Mutating a minibinder against a bacterial HAD-superfamily hydrolase

The target, a bacterial Cof-subfamily hydrolase of haloacid dehalogenase (HAD) subfamily IIB: MSGKRAIRLLLADVDGTLVTSEKVLTEAAKRAVRDLDDAGITFAITSGRPPRGMAMLVTPLALRTPIAAFNGGILVKPDLSVIEAHFLPPKVAEHTLQFLIDRGADVWVYTEDEWLIRNSRAPHVERETNTVKFGPKVVSSFTADHLSHAAKIVGVSDNSKLITDSERALADDLGRNASVAHSQPYYLDITPSEANKGSVVKTLSRLLGIPAAEIATIGDMPNDIPMFNESGYSIAMGQASDDVKIKADAVTDSNENDGFAKAVSRYVLAQTGMQVRDRASEDKI

The starting binder, 63 residues long: SEDEELFERVFDAFVAEAAAEGRPREDLTHKEFTQFAKERLPDDEVIRRLIHILTSDPRYRLR

Folding the sequences together gives this model.
């Protein structure tokens, strides 16, 4: 069933995979995506970034597929219109907000299209602006409407013990109603349980009619392991930790050495070419 | 080093076992080596160190 099965979709993480550490989308990466298109293989991207933070990839890669933002919490069309959204339950968002404020953390609320903050002079706002490539919207308070559209809530503090203690306490309080994990020593992320990259594979399989066994995935971080597990073929980037590499079917070069483009050629197109070549050679000896 | 010596023993055994089954070196995969190591070595930390050597040295590159 699996060993010679043609790959029909490649799902790629963005940061650390599709782009360099300087966030450059190389000519080799762009050519690789064109080569996938020429071979009839569907290409899709996923990232922890909000939808607006992925918009700059649409034109250079000629993306025509659903884009999985917030690690699968929000799926958008290339024009950023929402296909499917998972928000925190409003009472979970309200509890989380109050919990973090009471402990002295700054709080950020991400909706499907806005990054909401209360204080533009707060720590890390400038850093996050550079990361997501759009600026926050400053609000005097988070409204009920904001909290009913919370795709992610972030607790922000330079006190790493506050972040660690809050992670444990919130995880206990919320149980399976939300995922609670720090993404940096100074960021605590609270997201819907559906916001994981394994869920992205399942959702794309359903929406595009491509069995998960015919989906290849490529990534570099521990949060990519769920999509490795759900896909039929997984590829770790060369700079990934050994823990990530051990979970993948193959390992390519680093994102600094065009590992994405090399993986497309070596592991994705080679498999499809073998299947296509077998059919094409039926009239020839 | 001790890790390199262990790696070479495990890698050579992997290749030899595959050859006995009629599989050439060129067809062997990263996934197959990882599974081979997990079946024979109980310590995940040791396995991680072998994976590090496998993926750092082009001489041992697998499919």
């Amino acid at each position: 069933m699996s060993g010679k099965r043609a790959i029909r979709l490649l799902l790629a993480d963005v940061d650390g995979t599709l782009v360099t550490s300087e966030k450059v989308l190389t000519e080799a990466a762009k050519r690789a995506v064109r080569d996938l298109d020429d071979a009839g293989i569907t290409f899709a991207i996923t990232s922890g970034r909000p939808p607006r933070g992925m918009a700059m990839l649409v034109t250079p890669l000629a993306l025509r597929t659903p884009i999985a933002a917030f690690n699968g919490g929000i799926l958008v069309k290339p024009d950023l219109s929402v296909i499917e959204a998972h928000f925190l339950p409003p009472k979970v968002a309200e509890h989380t907000l109050q919990f973090l404020i009471d402990r002295g953390a700054d709080v950020w609320v991400y909706t499907e299209d806005e990054w909401l903050i209360r204080n533009s002079r707060a720590p890390h706002v400038e850093r996050e602006t550079n990361t997501v490539k759009f600026g926050p919207k400053v609000v005097s308070s988070f409204t009920a409407d904001h909290l009913s559209h919370a795709a992610k809530i972030v607790g922000v503090s330079d006190n790493s013990k506050l972040i660690t203690d809050s992670e444990r306490a919130l995880a206990d309080d919320l149980g399976r109603n939300a995922s609670v994990a720090h993404s940096q020593p100074y960021y605590l992320d609270i997201t819907p349980s559906e916001a994981n990259k394994g869920s992205v594979v399942k959702t794309l399989s359903r929406l595009l009619g491509i069995p998960a066994a015919e989906i290849a995935t490529i990534g570099d971080m521990p949060n990519d392991i769920p999509m490795f597990n759900e896909s039929g073929y997984s590829i770790a980037m060369g700079q990934a930790s050994d823990d990530v590499k051990i979970k993948a079917d193959a390992v390519t070069d680093s994102n600094e050495n065009d590992g994405f483009a090399k993986a497309v050629s070596r592991y994705v197109l080679a498999q499809t070419g073998m299947q296509v070549r077998d059919r094409a050679s039926e009239d020839k000896i | 080093s001790e890790d390199e010596e262990l790696f070479e023993r495990v890698f050579d055994a992997f290749v030899a076992e595959a050859a006995a089954e009629g599989r050439p070196r060129e067809d062997l995969t990263h996934k197959e080596f990882t599974q081979f190591a997990k079946e024979r070595l109980p310590d995940d930390e040791v396995i991680r160190r072998l994976i590090h050597i496998l993926t750092s040295d082009p001489r041992y590159r697998l499919r």

The site on the target runs from a helix bearing Asp242, Asp243, Lys245 and Ile246 into a loop containing Ala248, Asp249, Ala250, Val251 and Asp253. Arg266 and Tyr267 lie on another helix nearby. The binder meets this acid-rich surface with its second and third helices and its C-terminal loop.

All structures and binding outcomes here are computer predictions, not measurements. Each mutant is made from the best design so far, called the parent sequence, and compared with it. Mutations always refer to the binder.

Mutant 1. H52S changes a histidine in the binder's third helix that rests against the target's Asp242. In the model, it renders the binder less sticky toward the target. No reliable bound arrangement emerges, so the serine's contacts are unknown, though it may be too short to replace the ring against Asp242. The starting design remains the parent.

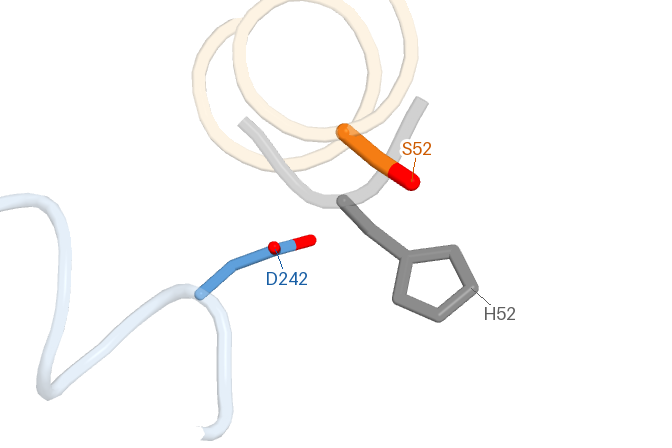
H52S beside the target's Asp242, with the old side chain in gray, the new one in orange and target residues in blue. These views use one predicted model apiece and draw its polar contacts as dashes; the text goes by what most predictions agree on, which may be fewer bonds.

Mutant 2. H30D+R61H+L62F changes three positions. In the second helix, His30 hydrogen-bonds to the backbone of the target's Lys245 and lies against Asp249, Ala250 and Val251. In the binder's terminal loop, Arg61 forms a salt bridge with Asp253 while touching the like-charged Arg266, and Leu62 grazes Tyr267. Under this variant, interaction with the target is predicted to be disfavoured, and the binder's placement is uncertain. An acid near Asp249 and a lost bridge to Asp253 are both plausible costs, but they cannot be separated here. The parent stays.

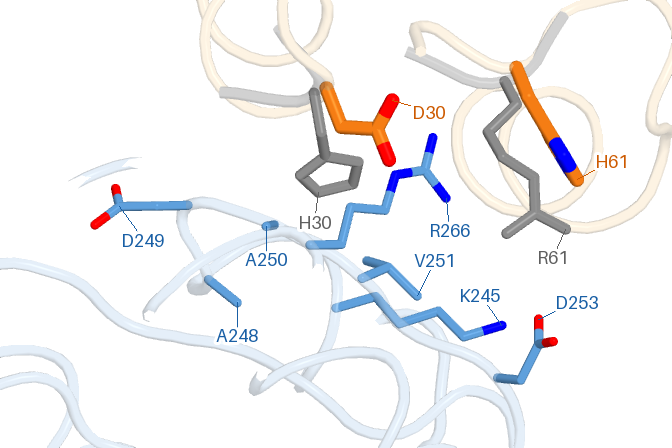
H30D and R61H laid onto the parent's pose, with target residues including Lys245, Asp249, Val251, Asp253 and Arg266.

Mutant 3. R63K replaces the binder's last residue, which only brushes the target's Tyr267. According to the prediction, it makes the binder worse at holding the target, and the model cannot settle on a complex. Lysine keeps the charge, and so faint a contact does not explain the loss. The mutation is dropped.

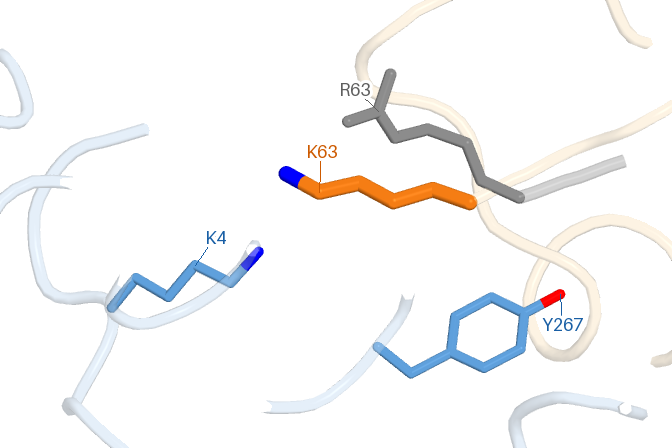
R63K with the target's Lys4 and Tyr267.

Mutant 4. K31I+H52Y+T55S touches both contacting helices. Lys31 lies against the target's Asp249, forming a salt bridge and a backbone-to-backbone hydrogen bond with it. His52 meets Asp242, while Thr55 hydrogen-bonds to Lys245 and nestles against it and Val251. This combination is expected to bind more loosely, with no dependable pose. Isoleucine cannot form a salt bridge, serine lacks threonine's methyl group and tyrosine is bulkier than histidine, so any of them could contribute. None is kept.

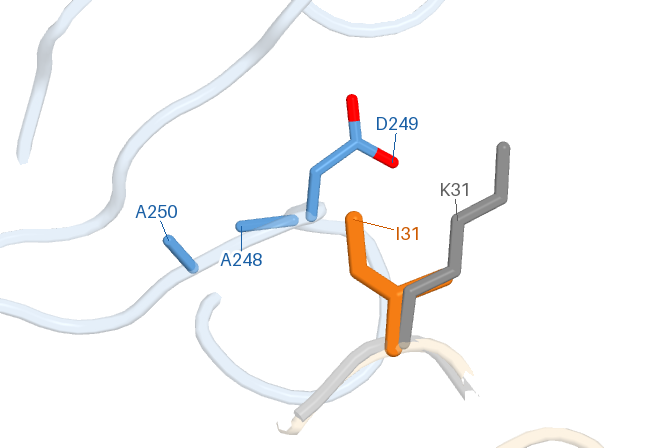
K31I laid onto the parent's pose, next to the target's Ala248, Asp249 and Ala250.

Mutant 5. H30F alters the histidine that hydrogen-bonds to the target's Lys245 backbone and touches Asp249, Ala250 and Val251. According to the prediction, this variant binds far better than the parent. Phe30 sits against Lys245, Ala250 and Val251, without the hydrogen bond or the Asp249 contact. Alanine, valine and the hydrocarbon part of lysine offer a nonpolar surface, and covering it with a nonpolar ring is probably worth more than the hydrogen bond. H30F becomes the parent sequence.

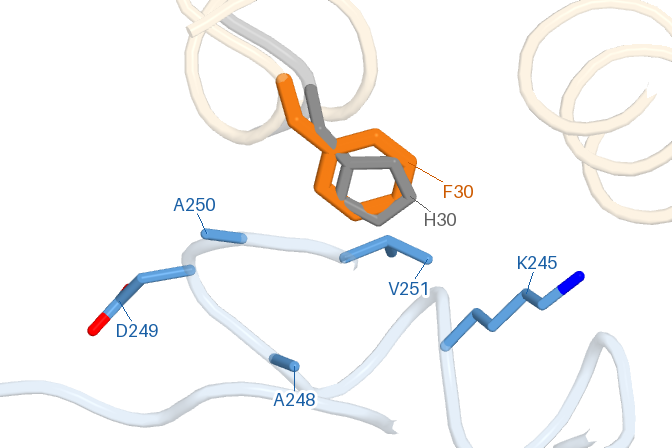
H30F among the target's Lys245, Ala248, Asp249, Ala250 and Val251.

Mutant 6. R48D+H52L+R63K begins in the third helix, where Arg48 lies against the target's Asp242 and Asp243 and forms a salt bridge with the latter. His52 also meets Asp242, and Arg63 now skims Arg266, Tyr267 and Met274. In the model, these mutations render the binder far less sticky, and its position becomes doubtful. An aspartate facing two others should be repelled, although the accompanying mutations may share the blame. The parent is unchanged.

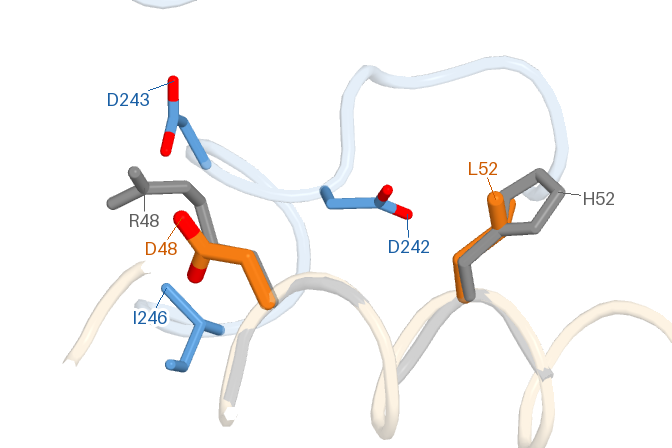
R48D and H52L laid onto the parent's pose, facing the target's Asp242, Asp243 and Ile246.

Mutant 7. R48H changes only the arginine that touches the target's Asp242 and bridges to Asp243. Under this variant, interaction is predicted to be essentially unaffected. His48 still touches both aspartates but makes no salt bridge. The bridge therefore seems dispensable, at least when a compact polar side chain maintains contact. With nothing gained, Arg48 stays in the parent.

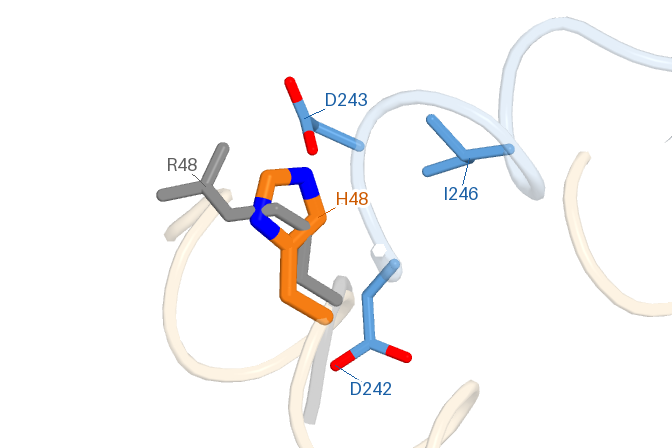
R48H with the target's Asp242, Asp243 and Ile246.

Mutant 8. R48Y puts tyrosine in place of the same arginine opposite the target's Asp242 and Asp243. According to the prediction, it makes the binder much worse at holding the target, with no trustworthy pose. Since histidine does without the salt bridge, that loss alone is an unlikely explanation. A larger, rigid and less polar ring may fit poorly against the two acids. The mutation is discarded.

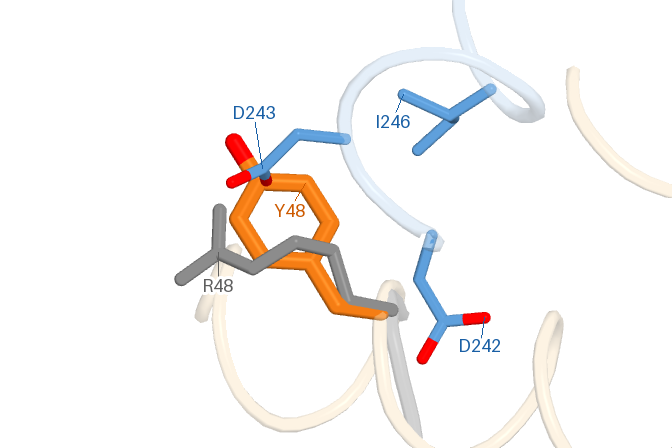
R48Y laid onto the parent's pose, beside the target's Asp242, Asp243 and Ile246.

Mutant 9. K31R+T34V+I47V combines three modest substitutions. Lys31 holds the target's Asp249 through a salt bridge and a backbone hydrogen bond. Thr34, in the second helix, just reaches Ile246, and Ile47, in the third, rests against it. This combination is expected to bind more tightly. Arg31 preserves both links to Asp249, while each valine touches Ile246 only lightly. Arginine's broad charged group may suit the aspartate, and Val34 makes the surroundings of Ile246 less polar, but the contacts show no clear gain and no mutation can take individual credit. All three enter the parent sequence.

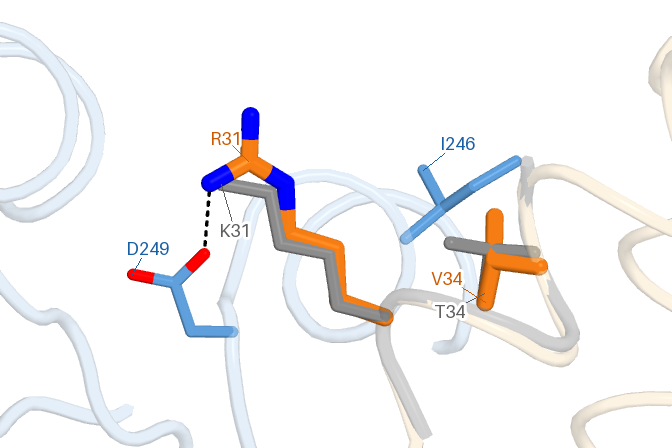
K31R and T34V with the target's Ile246 and Asp249.

Mutant 10. H52Y, seen before only in combination, replaces the histidine resting on the target's Asp242. According to the prediction, this variant binds far worse than the parent. Tyr52 still lies against Asp242, so the contacts do not account for the drop. Histidine's smaller, more polar ring may be a better partner for a carboxylate. His52 is retained.

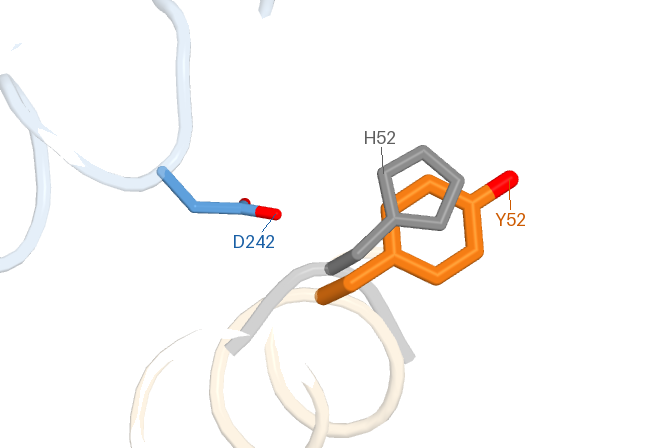
H52Y next to the target's Asp242.

Mutant 11. F30D replaces the ring covering the target's Lys245, Ala250 and Val251. In the model, it renders the binder far less sticky, and no convincing complex forms. Aspartate would bring a charge to a nonpolar patch, close to the like-charged Asp249. This supports the inference that position 30 works through hydrophobic contact. The parent keeps Phe30.

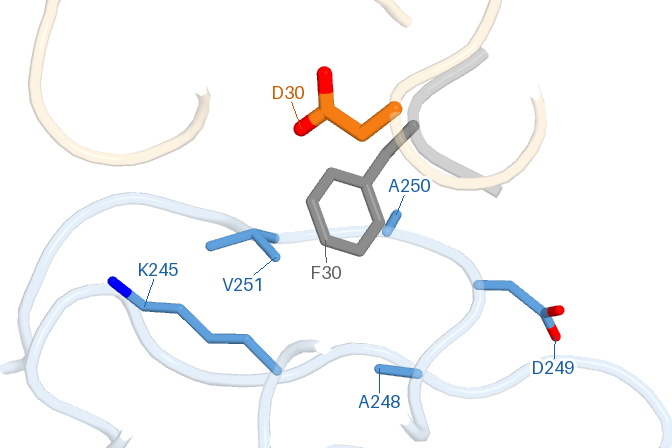
F30D laid onto the parent's pose, among the target's Lys245, Ala248, Asp249, Ala250 and Val251.

Mutant 12. F30H+I51L+H52F restores the original residue at position 30 and changes two neighbours in the third helix. Phe30 covers the target's Lys245, Ala250 and Val251, Ile51 lies against Lys245 and Ile246, and His52 meets Asp242. Under this variant, interaction is predicted to be strongly disfavoured, and the pose is unreliable. Undoing H30F could explain much of this, so little can be concluded about Leu51 or Phe52 individually. The parent stands.

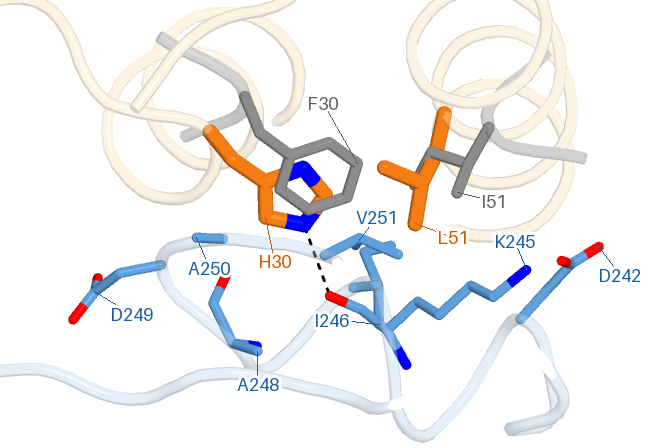
F30H and I51L with target residues including Lys245, Ile246, Ala250 and Val251.

Mutant 13. H52M swaps the histidine against the target's Asp242 for a flexible, nonpolar side chain. According to the prediction, it makes the binder much worse at holding the target, leaving its placement unresolved. Serine, tyrosine and methionine have now each fared worse as single mutations, suggesting that histidine's particular mix of size and polarity matters. His52 stays.

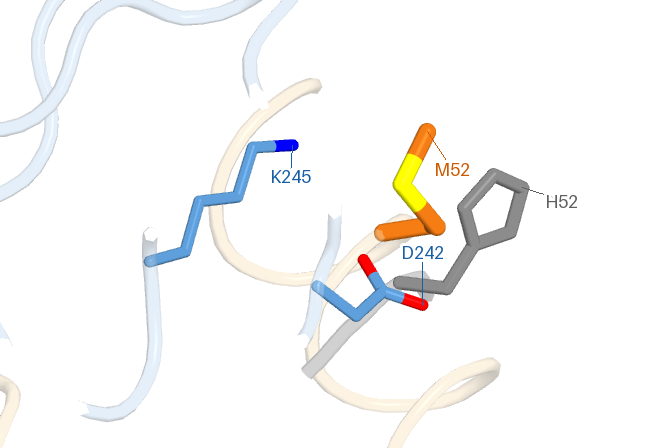
H52M with the target's Asp242 and Lys245.

Mutant 14. R48K keeps the positive charge of the arginine that touches the target's Asp242 and bridges to Asp243. This mutant is expected to bind far more tightly. Lys48 retains both contacts and the salt bridge, and also lies against Ile246. Its slender chain can probably follow that hydrophobic side chain while its amino group reaches the acid, a fit that neither arginine nor histidine shows. R48K joins the parent sequence.

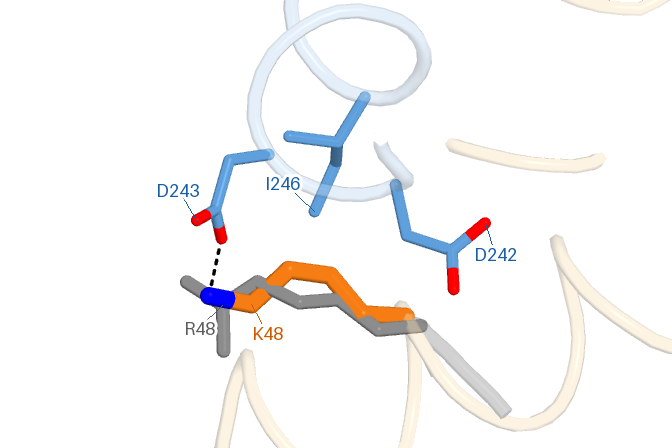
R48K with the target's Asp242, Asp243 and Ile246.

Mutant 15. L62V shortens a residue in the binder's terminal loop that grazes the target's Tyr267. According to the prediction, this variant binds about as well as the parent. Val62 gains a backbone hydrogen bond to Arg266, while the binder's Thr55 loses its packing against Lys245. The two changes may offset each other, and Leu62 is kept.

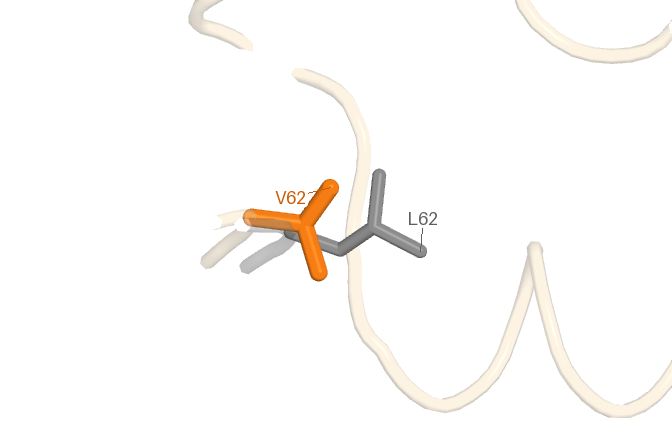
L62V, with no target residue close enough to be drawn.

The best design is mutant 14, which carries H30F+K31R+T34V+I47V+R48K. It is predicted to bind far better than the starting design, with a confidently modelled interface.

Its sequence: SEDEELFERVFDAFVAEAAAEGRPREDLTFREFVQFAKERLPDDEVVKRLIHILTSDPRYRLR

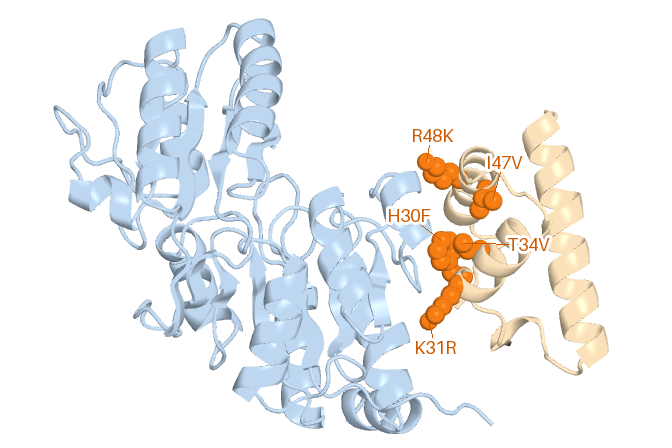
The final complex, with the target in pale blue, the binder in pale orange and side chains that differ from the start as orange spheres.

For this target, the predictions favour a binder that covers the nonpolar patches and meets the surrounding aspartates with well-fitting basic or polar side chains. The clearest preferences are phenylalanine at binder position 30, over the target's Lys245, Ala250 and Val251; lysine at 48, bridging to Asp243 while touching Ile246; and histidine at 52, against Asp242.

In the modelled complex, the binder's Arg31 and Arg61 add salt bridges to Asp249 and Asp253. Its Lys38, Asp44, Val47 and Ile51 surround the target's Ile246, and its Thr55 hydrogen-bonds to Lys245 and touches Val251. These supporting positions are not tested singly, and Arg31, Val34 and Val47 are favoured only as a group.

The predictions argue against aspartate at position 30 and probably at 48, against tyrosine at 48, and against replacing His52. They also caution against assuming that a swap between arginine and lysine is neutral: lysine is strongly favoured at 48 but disfavoured at 63.